# A nanobody against a STAS/SEC14 domain-containing protein

The target is a STAS/SEC14 domain-containing protein from an unclassified Syntrophorhabdus.

Target sequence: MAFHISTVKAEGFITIIISGNMTKKDAQAIFQEIIEEVRRSKPDRVLVDLRNSKGRPGIASTYMMVRDYPINTPRVKTAIVDLEENKEFTLFYESVAVNWGYPTRCFDSIDEAEKWLRSGTTP

Starting nanobody: QVQLQESGGGLVQAGGSLRLSCAASGTDLSIYVSGWYRQAPGKERELVAGISRETPYRYADSVKGRFTISRDNAKNTVYLQMNSLKPEDTAVYYCAVTRWRYAGRRDNDEYWGQGTQVTVSS

This is the structural model for those sequences.
């Protein structure tokens, strides 16, 4: 099953929109693509919109995915937007990501995500 | 060969309505995320509204409840319905599309229209 990515530039942050299936291997590939996009465009802030994708990795796969991020992965303020039905994934991902030092927060509202992204100062 | 042609701009009094159209040729809009952007004199370009597959994914706070983005696949056209217009909405409006891409590909094609002026007088 394939997935697709579109990167939309907007004032103050980039938005990465995901479509298709987010099964175990595809989820890893999706997050690696997000990391590469951040390396390439060097944004101050990132919004990731998962609402057009289906399926989510389980707890073990999610933990290993974050553990295996490259050591030099950028620490960019990142908001993740997902559907309420995927809250088990998003709550766990946020917890693991924050524990590994990534400034990440998950939302079920794109408005709240944008509000959070625009708050505070950038480094 | 991909072209985006905006139309529907013009001069309108405050409180009025306009409908912008962005007709695409040389491609199928279904393989893109589409958006309307605007730029007022002396300001940075901002996203006004975006539509992913068939669902709007974002509206600027300043236009919520007044503007609606939609897409007509049969006409290969993206629309922006603008109601309750205010002088602050005066800007050049641009249509833009960004292609859906497979993982590992770098062909994230992006196309812009030439823009259409919207002027809202008091």
């Amino acid at each position: 099953m394939a997935f697709h990515i579109s990167t939309v530039k907007a004032e103050g942050f980039i938005t990465i929109i995901i479509s298709g299936n987010m099964t175990k291997k595809d989820a890893q590939a999706i997050f690696q693509e997000i990391i590469e996009e951040v390396r390439r465009s060097k944004p101050d802030r990132v919004l990731v919109d998962l609402r057009n994708s289906k399926g989510r990795p389980g707890i073990a796969s999610t933990y290993m995915m974050v553990r295996d991020y490259p050591i030099n992965t950028p620490r960019v303020k990142t908001a993740i937007v997902d559907l309420e039905e995927n809250k088990e994934f998003t709550l766990f991902y946020e917890s693991v990501a924050v524990n590994w030092g990534y400034p990440t927060r998950c939302f079920d509202s794109i408005d709240e995500a944008e509000k959070w992204l625009r708050s505070g100062t950038t480094p | 060969q991909v072209q985006l042609q905006e139309s529907g701009g013009g001069l309108v009094q405050a409180g009025g309505s306009l409908r912008l159209s962005c007709a695409a040729s040389g491609t199928d809009l279904s393989i893109y995320v589409s958006g309307w952007y605007r730029q007022a004199p002396g300001k940075e370009r901002e996203l006004v509204a975006g539509i992913s597959r068939e669902t709007p994914y974002r509206y600027a706070d300043s236009v919520k409840g007044r503007f609606t983005i939609s897409r007509d696949n049969a006409k290969n056209t993206v629309y922006l319905q603008m109601n309750s217009l205010k002088p602050e909405d005066t800007a050049v409006y641009y249509c833009a599309v960004t292609r859906w891409r497979y993982a590992g590909r770098r062909d994230n094609d992006e196309y812009w229209g030439q823009g259409t002026q919207v002027t809202v007088s008091s």

The site covers the target's strand residues F3 to A10, F13, T15, I17 to S19 and D49, along with loop residues E11, R51 and N52. Helices flank it, one carrying E33, E36, E37 and R40, and others supplying I110, D111, E114 and R118. The binder's CDR3 lies along H4, I5 and S6 and reaches E33, while its CDR2 runs from N52 across I17 to F13.

All structures and binding outcomes here come from computational prediction, and none has been measured. Residues are numbered sequentially along each chain, without an antibody numbering scheme. Every edit is to the binder, and each variant is built on and compared with the running best, initially the starting nanobody.

## Variant 1: R58->Y

R58->Y is predicted to weaken binding greatly. In CDR2, R58 rests against the target's F13 and forms a salt bridge with E114, despite the like charge of nearby R118. Tyrosine gives up that bridge, but the variant has no reliable pose from which to establish the cause.

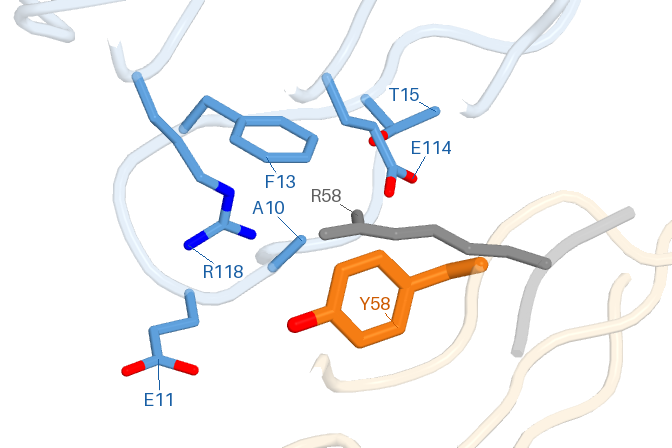
R58->Y near the target's F13, E114 and R118, with the old side chain gray, the new one orange and target residues blue. Dashes in these pictures mark polar contacts in a single prediction; the text goes by what most predictions agree on, which may be fewer bonds.

## Variant 2: R58->H/T98->P/R101->W

Together, R58->H/T98->P/R101->W are predicted to weaken binding severely. The edits remove the arginines that pair with the target's E114, E33 and E37. They also put a rigid proline where CDR3's T98 makes a backbone hydrogen bond to the target's S6. No dependable complex emerges, and the effects cannot be separated.

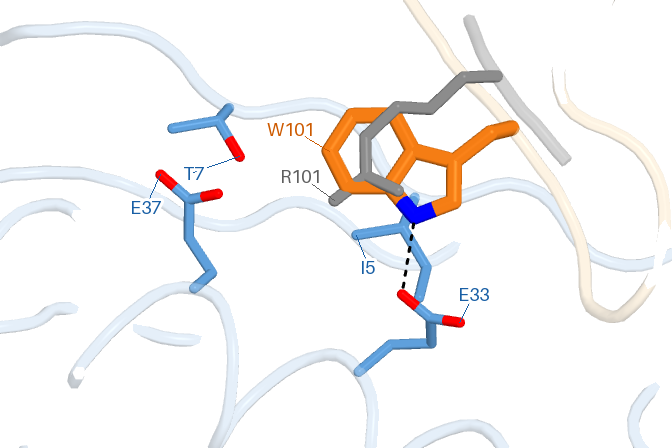
R101->W beside the target's I5, E33 and E37.

## Variant 3: R53->L/R99->K/R101->W

A large loss of binding is predicted for R53->L/R99->K/R101->W. Leucine cannot reproduce R53's side-chain hydrogen bonding, and R53 bonds to the target's S19. R99 only grazes I5 and S6, while R101 again loses its charge. With the binder's placement uncertain, no single edit can be blamed.

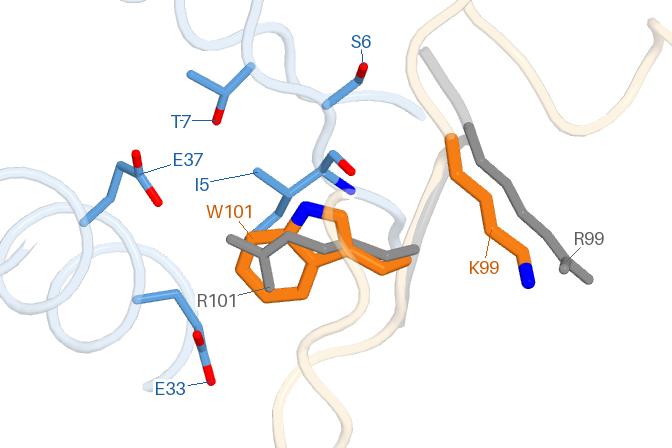
R101->W and R99->K near the target's I5, S6, E33 and E37.

## Variant 4: Y57->A

Y57->A is predicted to weaken binding sharply. This CDR2 tyrosine covers the target's I17 and makes a backbone hydrogen bond to R51. Alanine keeps the backbone but leaves the hydrophobic surface exposed, which may be why the variant finds no convincing pose.

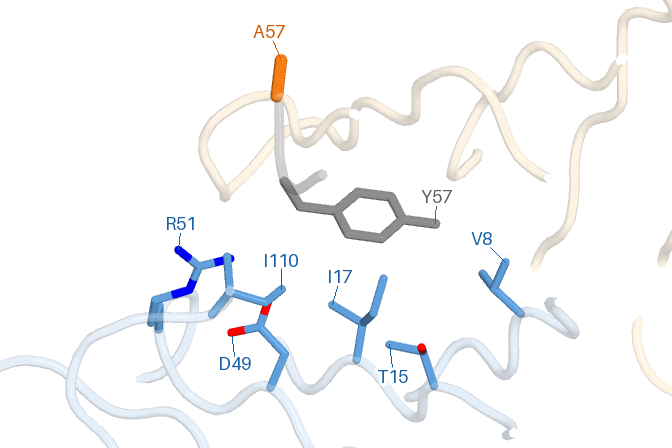
Y57->A, laid onto the earlier pose, near the target's V8, I17 and R51.

## Variant 5: S52->A

S52->A is predicted to strengthen binding and becomes the running best. The CDR2 serine hydrogen-bonds to the target's N52, whereas alanine lightly brushes N52 and I17. A small nonpolar group may suit the edge of I17 better than a hydroxyl. Elsewhere, the binder's K64 settles against D111, and its Y102 reaches M1.

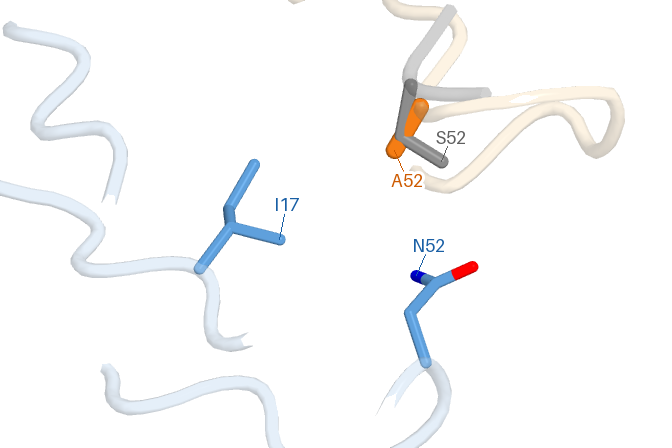
S52->A beside the target's I17 and N52.

## Variant 6: R101->N

Binding is predicted to weaken greatly with R101->N. Asparagine keeps the backbone-to-backbone hydrogen bond with the target's I5, but loses both the side-chain packing there and the salt bridges to E33 and E37. The binder's T98 also loses its bond to S6. Backbone pairing alone appears insufficient, though this variant cannot distinguish lost bulk from lost charge.

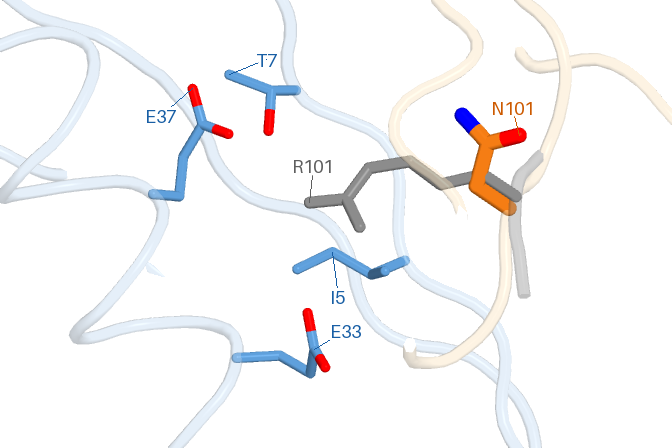
R101->N near the target's I5, E33 and E37.

## Variant 7: R58->Y

With A52 in place, R58->Y is predicted to weaken binding. Tyrosine lies against the target's A10 and F13, giving up I110 and the E114 salt bridge. CDR2 also shifts: the backbone bond to R51 passes from the binder's Y57 to P56, and Y57 replaces V33 against the target's V8. In this setting, the new packing apparently fails to repay the losses.

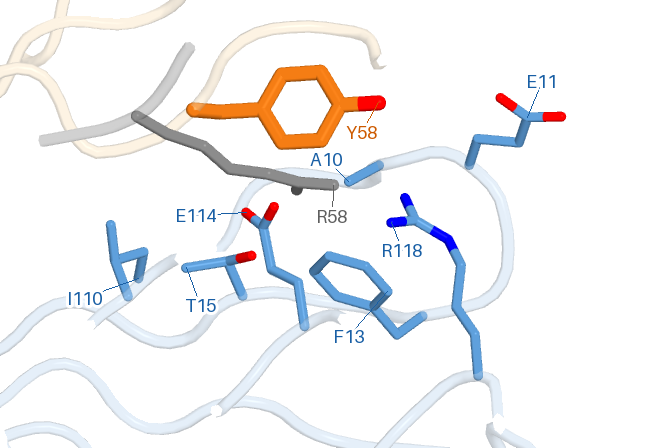
R58->Y among the target's A10, F13, I110 and E114.

## Variant 8: T55->I

T55->I is predicted to weaken binding. Threonine has no stable target contact, and isoleucine only skims N52. Meanwhile, the binder's R58 moves from F13 and I110 toward E114, and its V33 leaves V8. The branched side chain may disturb CDR2 without finding much surface of its own.

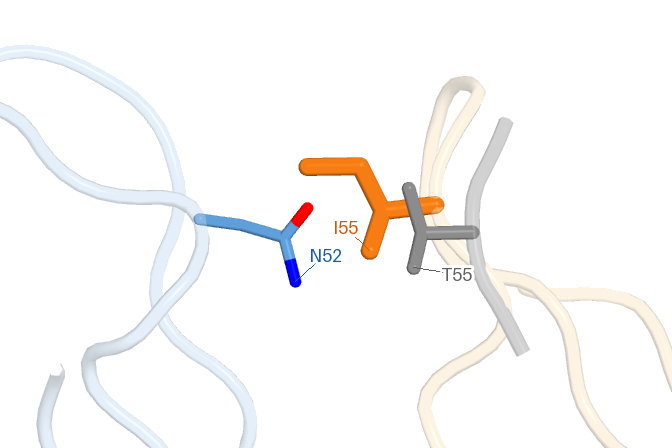
T55->I near the target's N52.

## Variant 9: R53->Y/G104->S/R106->I

For R53->Y/G104->S/R106->I, the prediction is much weaker binding. R53 bonds to the target's S19, G104 bonds through its backbone to E33, and R106 lies against the like-charged R40. Replacing glycine could strain CDR3, but the unresolved pose and simultaneous edits leave the cause open.

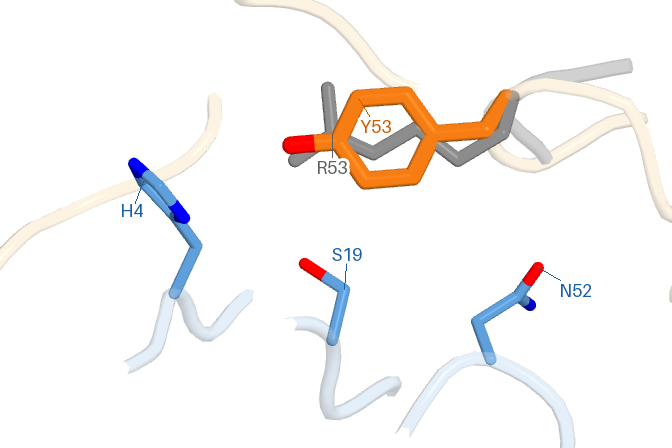
R53->Y near the target's H4, S19 and N52.

## Variant 10: Y59->K

Y59->K is predicted to weaken binding substantially. Y59 makes only glancing contact with the target's D111, so its contacts do not explain why the binder can no longer be placed reliably. The ring may support the nanobody's own structure.

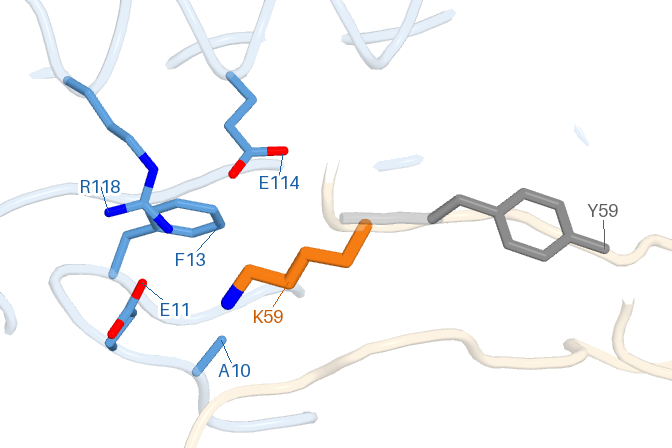
Y59->K, laid onto the earlier pose, near the target's F13, E114 and R118.

## Variant 11: Y102->F

Y102->F is predicted to leave binding about the same, so the running best stands. At this CDR3 position, phenylalanine keeps the contact with the target's H4 and drops that with M1. The tyrosine hydroxyl seems to contribute little.

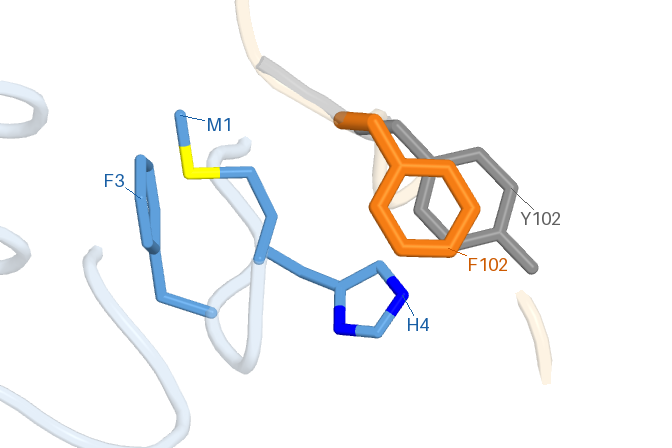
Y102->F beside the target's M1, F3 and H4.

## Variant 12: R53->N/T55->I/R58->Y

R53->N/T55->I/R58->Y is predicted to strengthen binding, and all three edits join A52 in the running best. The binder's N53 hydrogen-bonds to the target's N52, replacing R53's bond to S19. I55 now leans on R51, whose long side chain offers nonpolar surface, and Y58 meets A10, F13 and E114. As in variant 7, P56 takes over the backbone bond to R51 and Y57 gains V8.

Two of these edits are unfavorable alone, which suggests that the CDR2 residues fit cooperatively. R53->N is not tested separately, so the gain belongs to the combination.

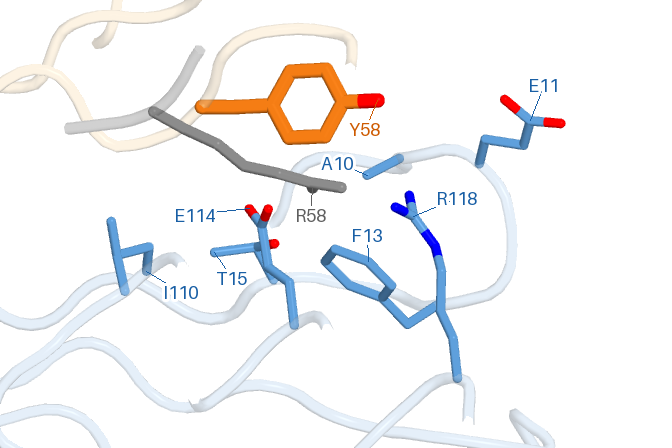
R58->Y near the target's A10, F13 and E114.

## Variant 13: I55->P

A steep fall in binding is predicted for I55->P, which leaves no credible pose. The edit removes isoleucine's contact with the target's R51 and places a proline directly before the binder's P56. Consecutive prolines may hold CDR2 in an unsuitable shape.

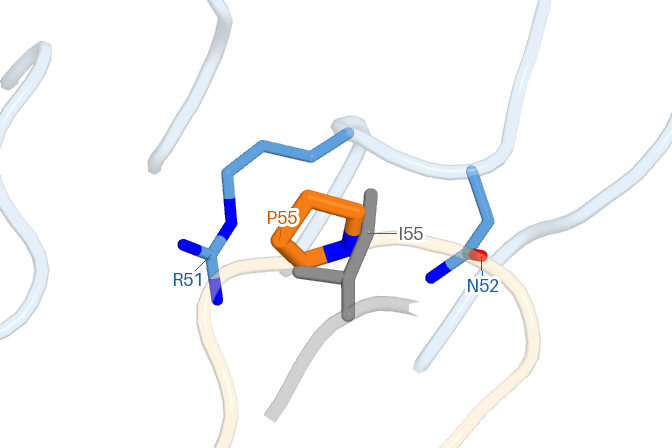
I55->P, laid onto the earlier pose, beside the target's R51 and N52.

## Variant 14: Y58->W

Y58->W is predicted to weaken binding. Tryptophan retains the contacts with the target's A10, F13 and E114 and adds E11. Those contacts do not account for the loss, although the larger ring may fit awkwardly between the glutamates.

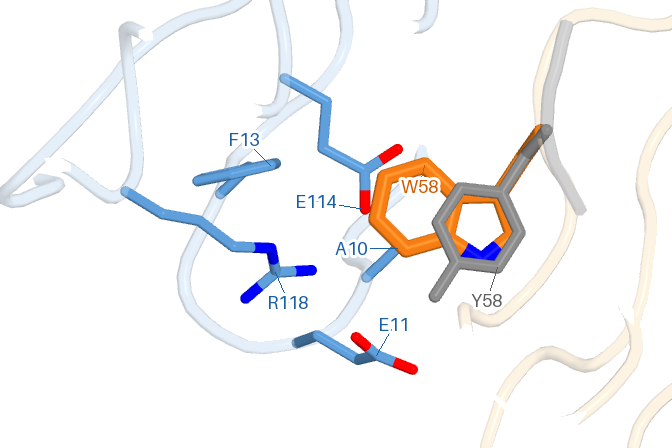
Y58->W among the target's A10, E11, F13 and E114.

## Variant 15: Y57->A/R101->N/N108->T

Binding is predicted to weaken drastically with Y57->A/R101->N/N108->T, and the pose becomes uncertain. The variant strips the ring from the target's V8 and I17 and shortens the side chain over I5, repeating edits that are each damaging in earlier designs. N108 merely grazes T7, and the effect of replacing it is unknown.

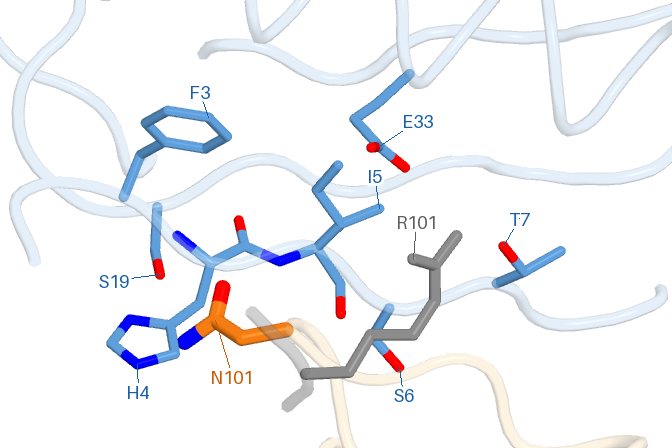
R101->N, laid onto the earlier pose, near the target's I5, S6 and E33.

## Variant 16: E54->Y

E54->Y is predicted to weaken binding. Neither side chain has a lasting contact with the target, so the interface offers no direct explanation. An effect on CDR2's shape or the binder's overall charge is possible.

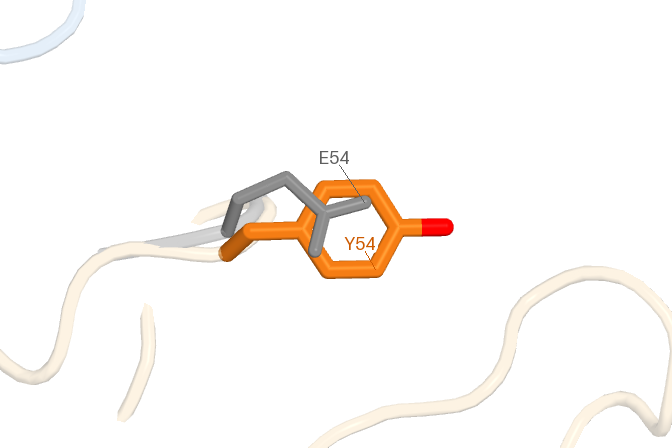
E54->Y, with no target residue close enough to be drawn.

## Variant 17: R101->Y

With R101->Y, predicted binding is essentially unchanged, and the running best keeps its arginine. Tyrosine preserves the backbone bond to the target's I5 and lies across I5 and S6. It loses the E33 and E37 salt bridges but also escapes the like charge of R40. Set beside asparagine, this suggests that covering I5 matters and that extra packing can stand in for charge.

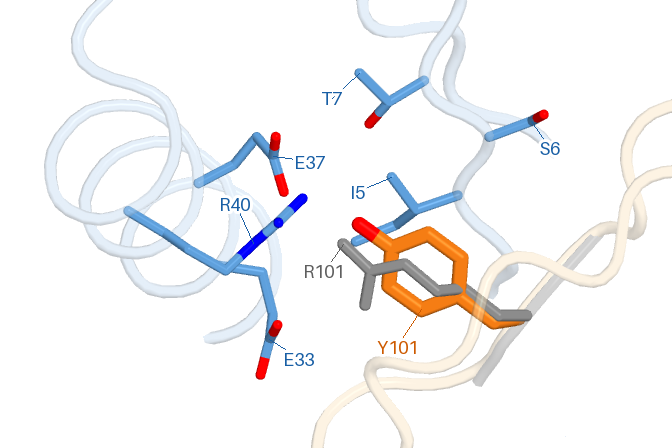
R101->Y near the target's I5, S6, E33, E37 and R40.

## Variant 18: Y102->T

Y102->T is predicted to strengthen binding and is carried forward. Tyrosine rests on the target's H4, while threonine only brushes F3 and H4. Elsewhere, the binder's E46 no longer sits near the like-charged E11. The local contacts do not explain the gain, though a smaller residue may let the binder settle more comfortably.

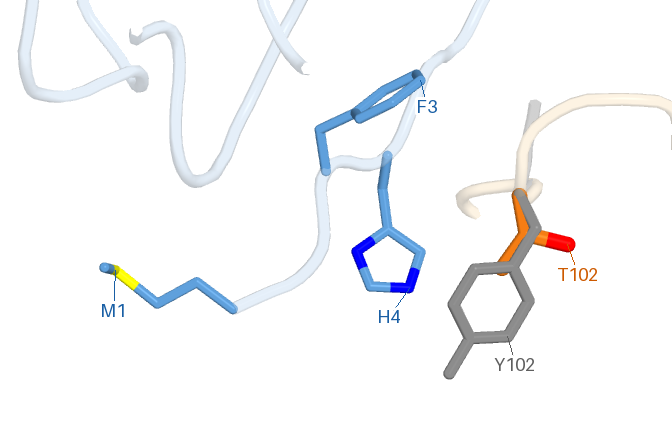
Y102->T beside the target's M1, F3 and H4.

## What the target wants from a binder

The overall best is variant 18, carrying S52->A/R53->N/T55->I/R58->Y/Y102->T. Its modelled interface is confident, and it is predicted to bind far more strongly than the starting nanobody.

Final nanobody: QVQLQESGGGLVQAGGSLRLSCAASGTDLSIYVSGWYRQAPGKERELVAGIANEIPYYYADSVKGRFTISRDNAKNTVYLQMNSLKPEDTAVYYCAVTRWRTAGRRDNDEYWGQGTQVTVSS

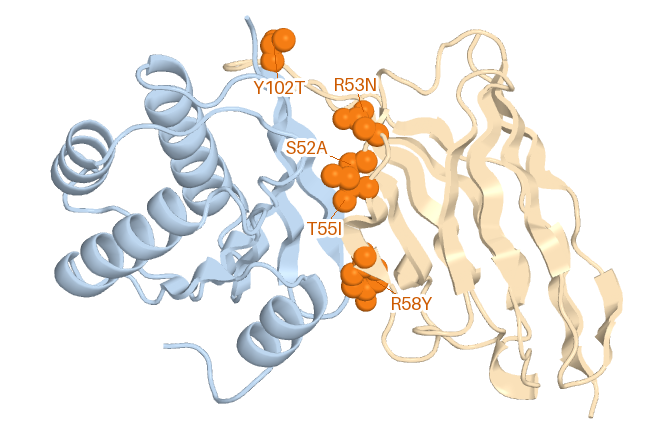
The final complex, with the target pale blue, the binder pale orange and the side chains that differ from the start as orange spheres.

In CDR3, the predictions favor backbone pairing with the target's I5 and a large side chain over it at position 101, either arginine or tyrosine. Position 102 needs no ring and does better with threonine. W100 spans the target's H4, I5, S6, I17 and S19, although it is never varied. In the final model, the binder's R101, G104 and R106 all engage the target's E33.

In CDR2, the predictions favor a small, nonpolar A52 beside the target's I17 and the Y57 ring over V8 and I17. The binder's N53, I55 and Y58 work as a set, supplying a hydrogen bond to N52, packing against R51 and a ring over A10 and F13. At the rim, the unvaried framework residues D61 and K64 pair with the target's R118 and with D111 and E114, respectively.

The predictions disfavor alanine at 57, asparagine at 101, proline at 55, tryptophan at 58, and introducing I55 or Y58 alone. They also argue against E54->Y and Y59->K, even though those positions make little or no contact with the target.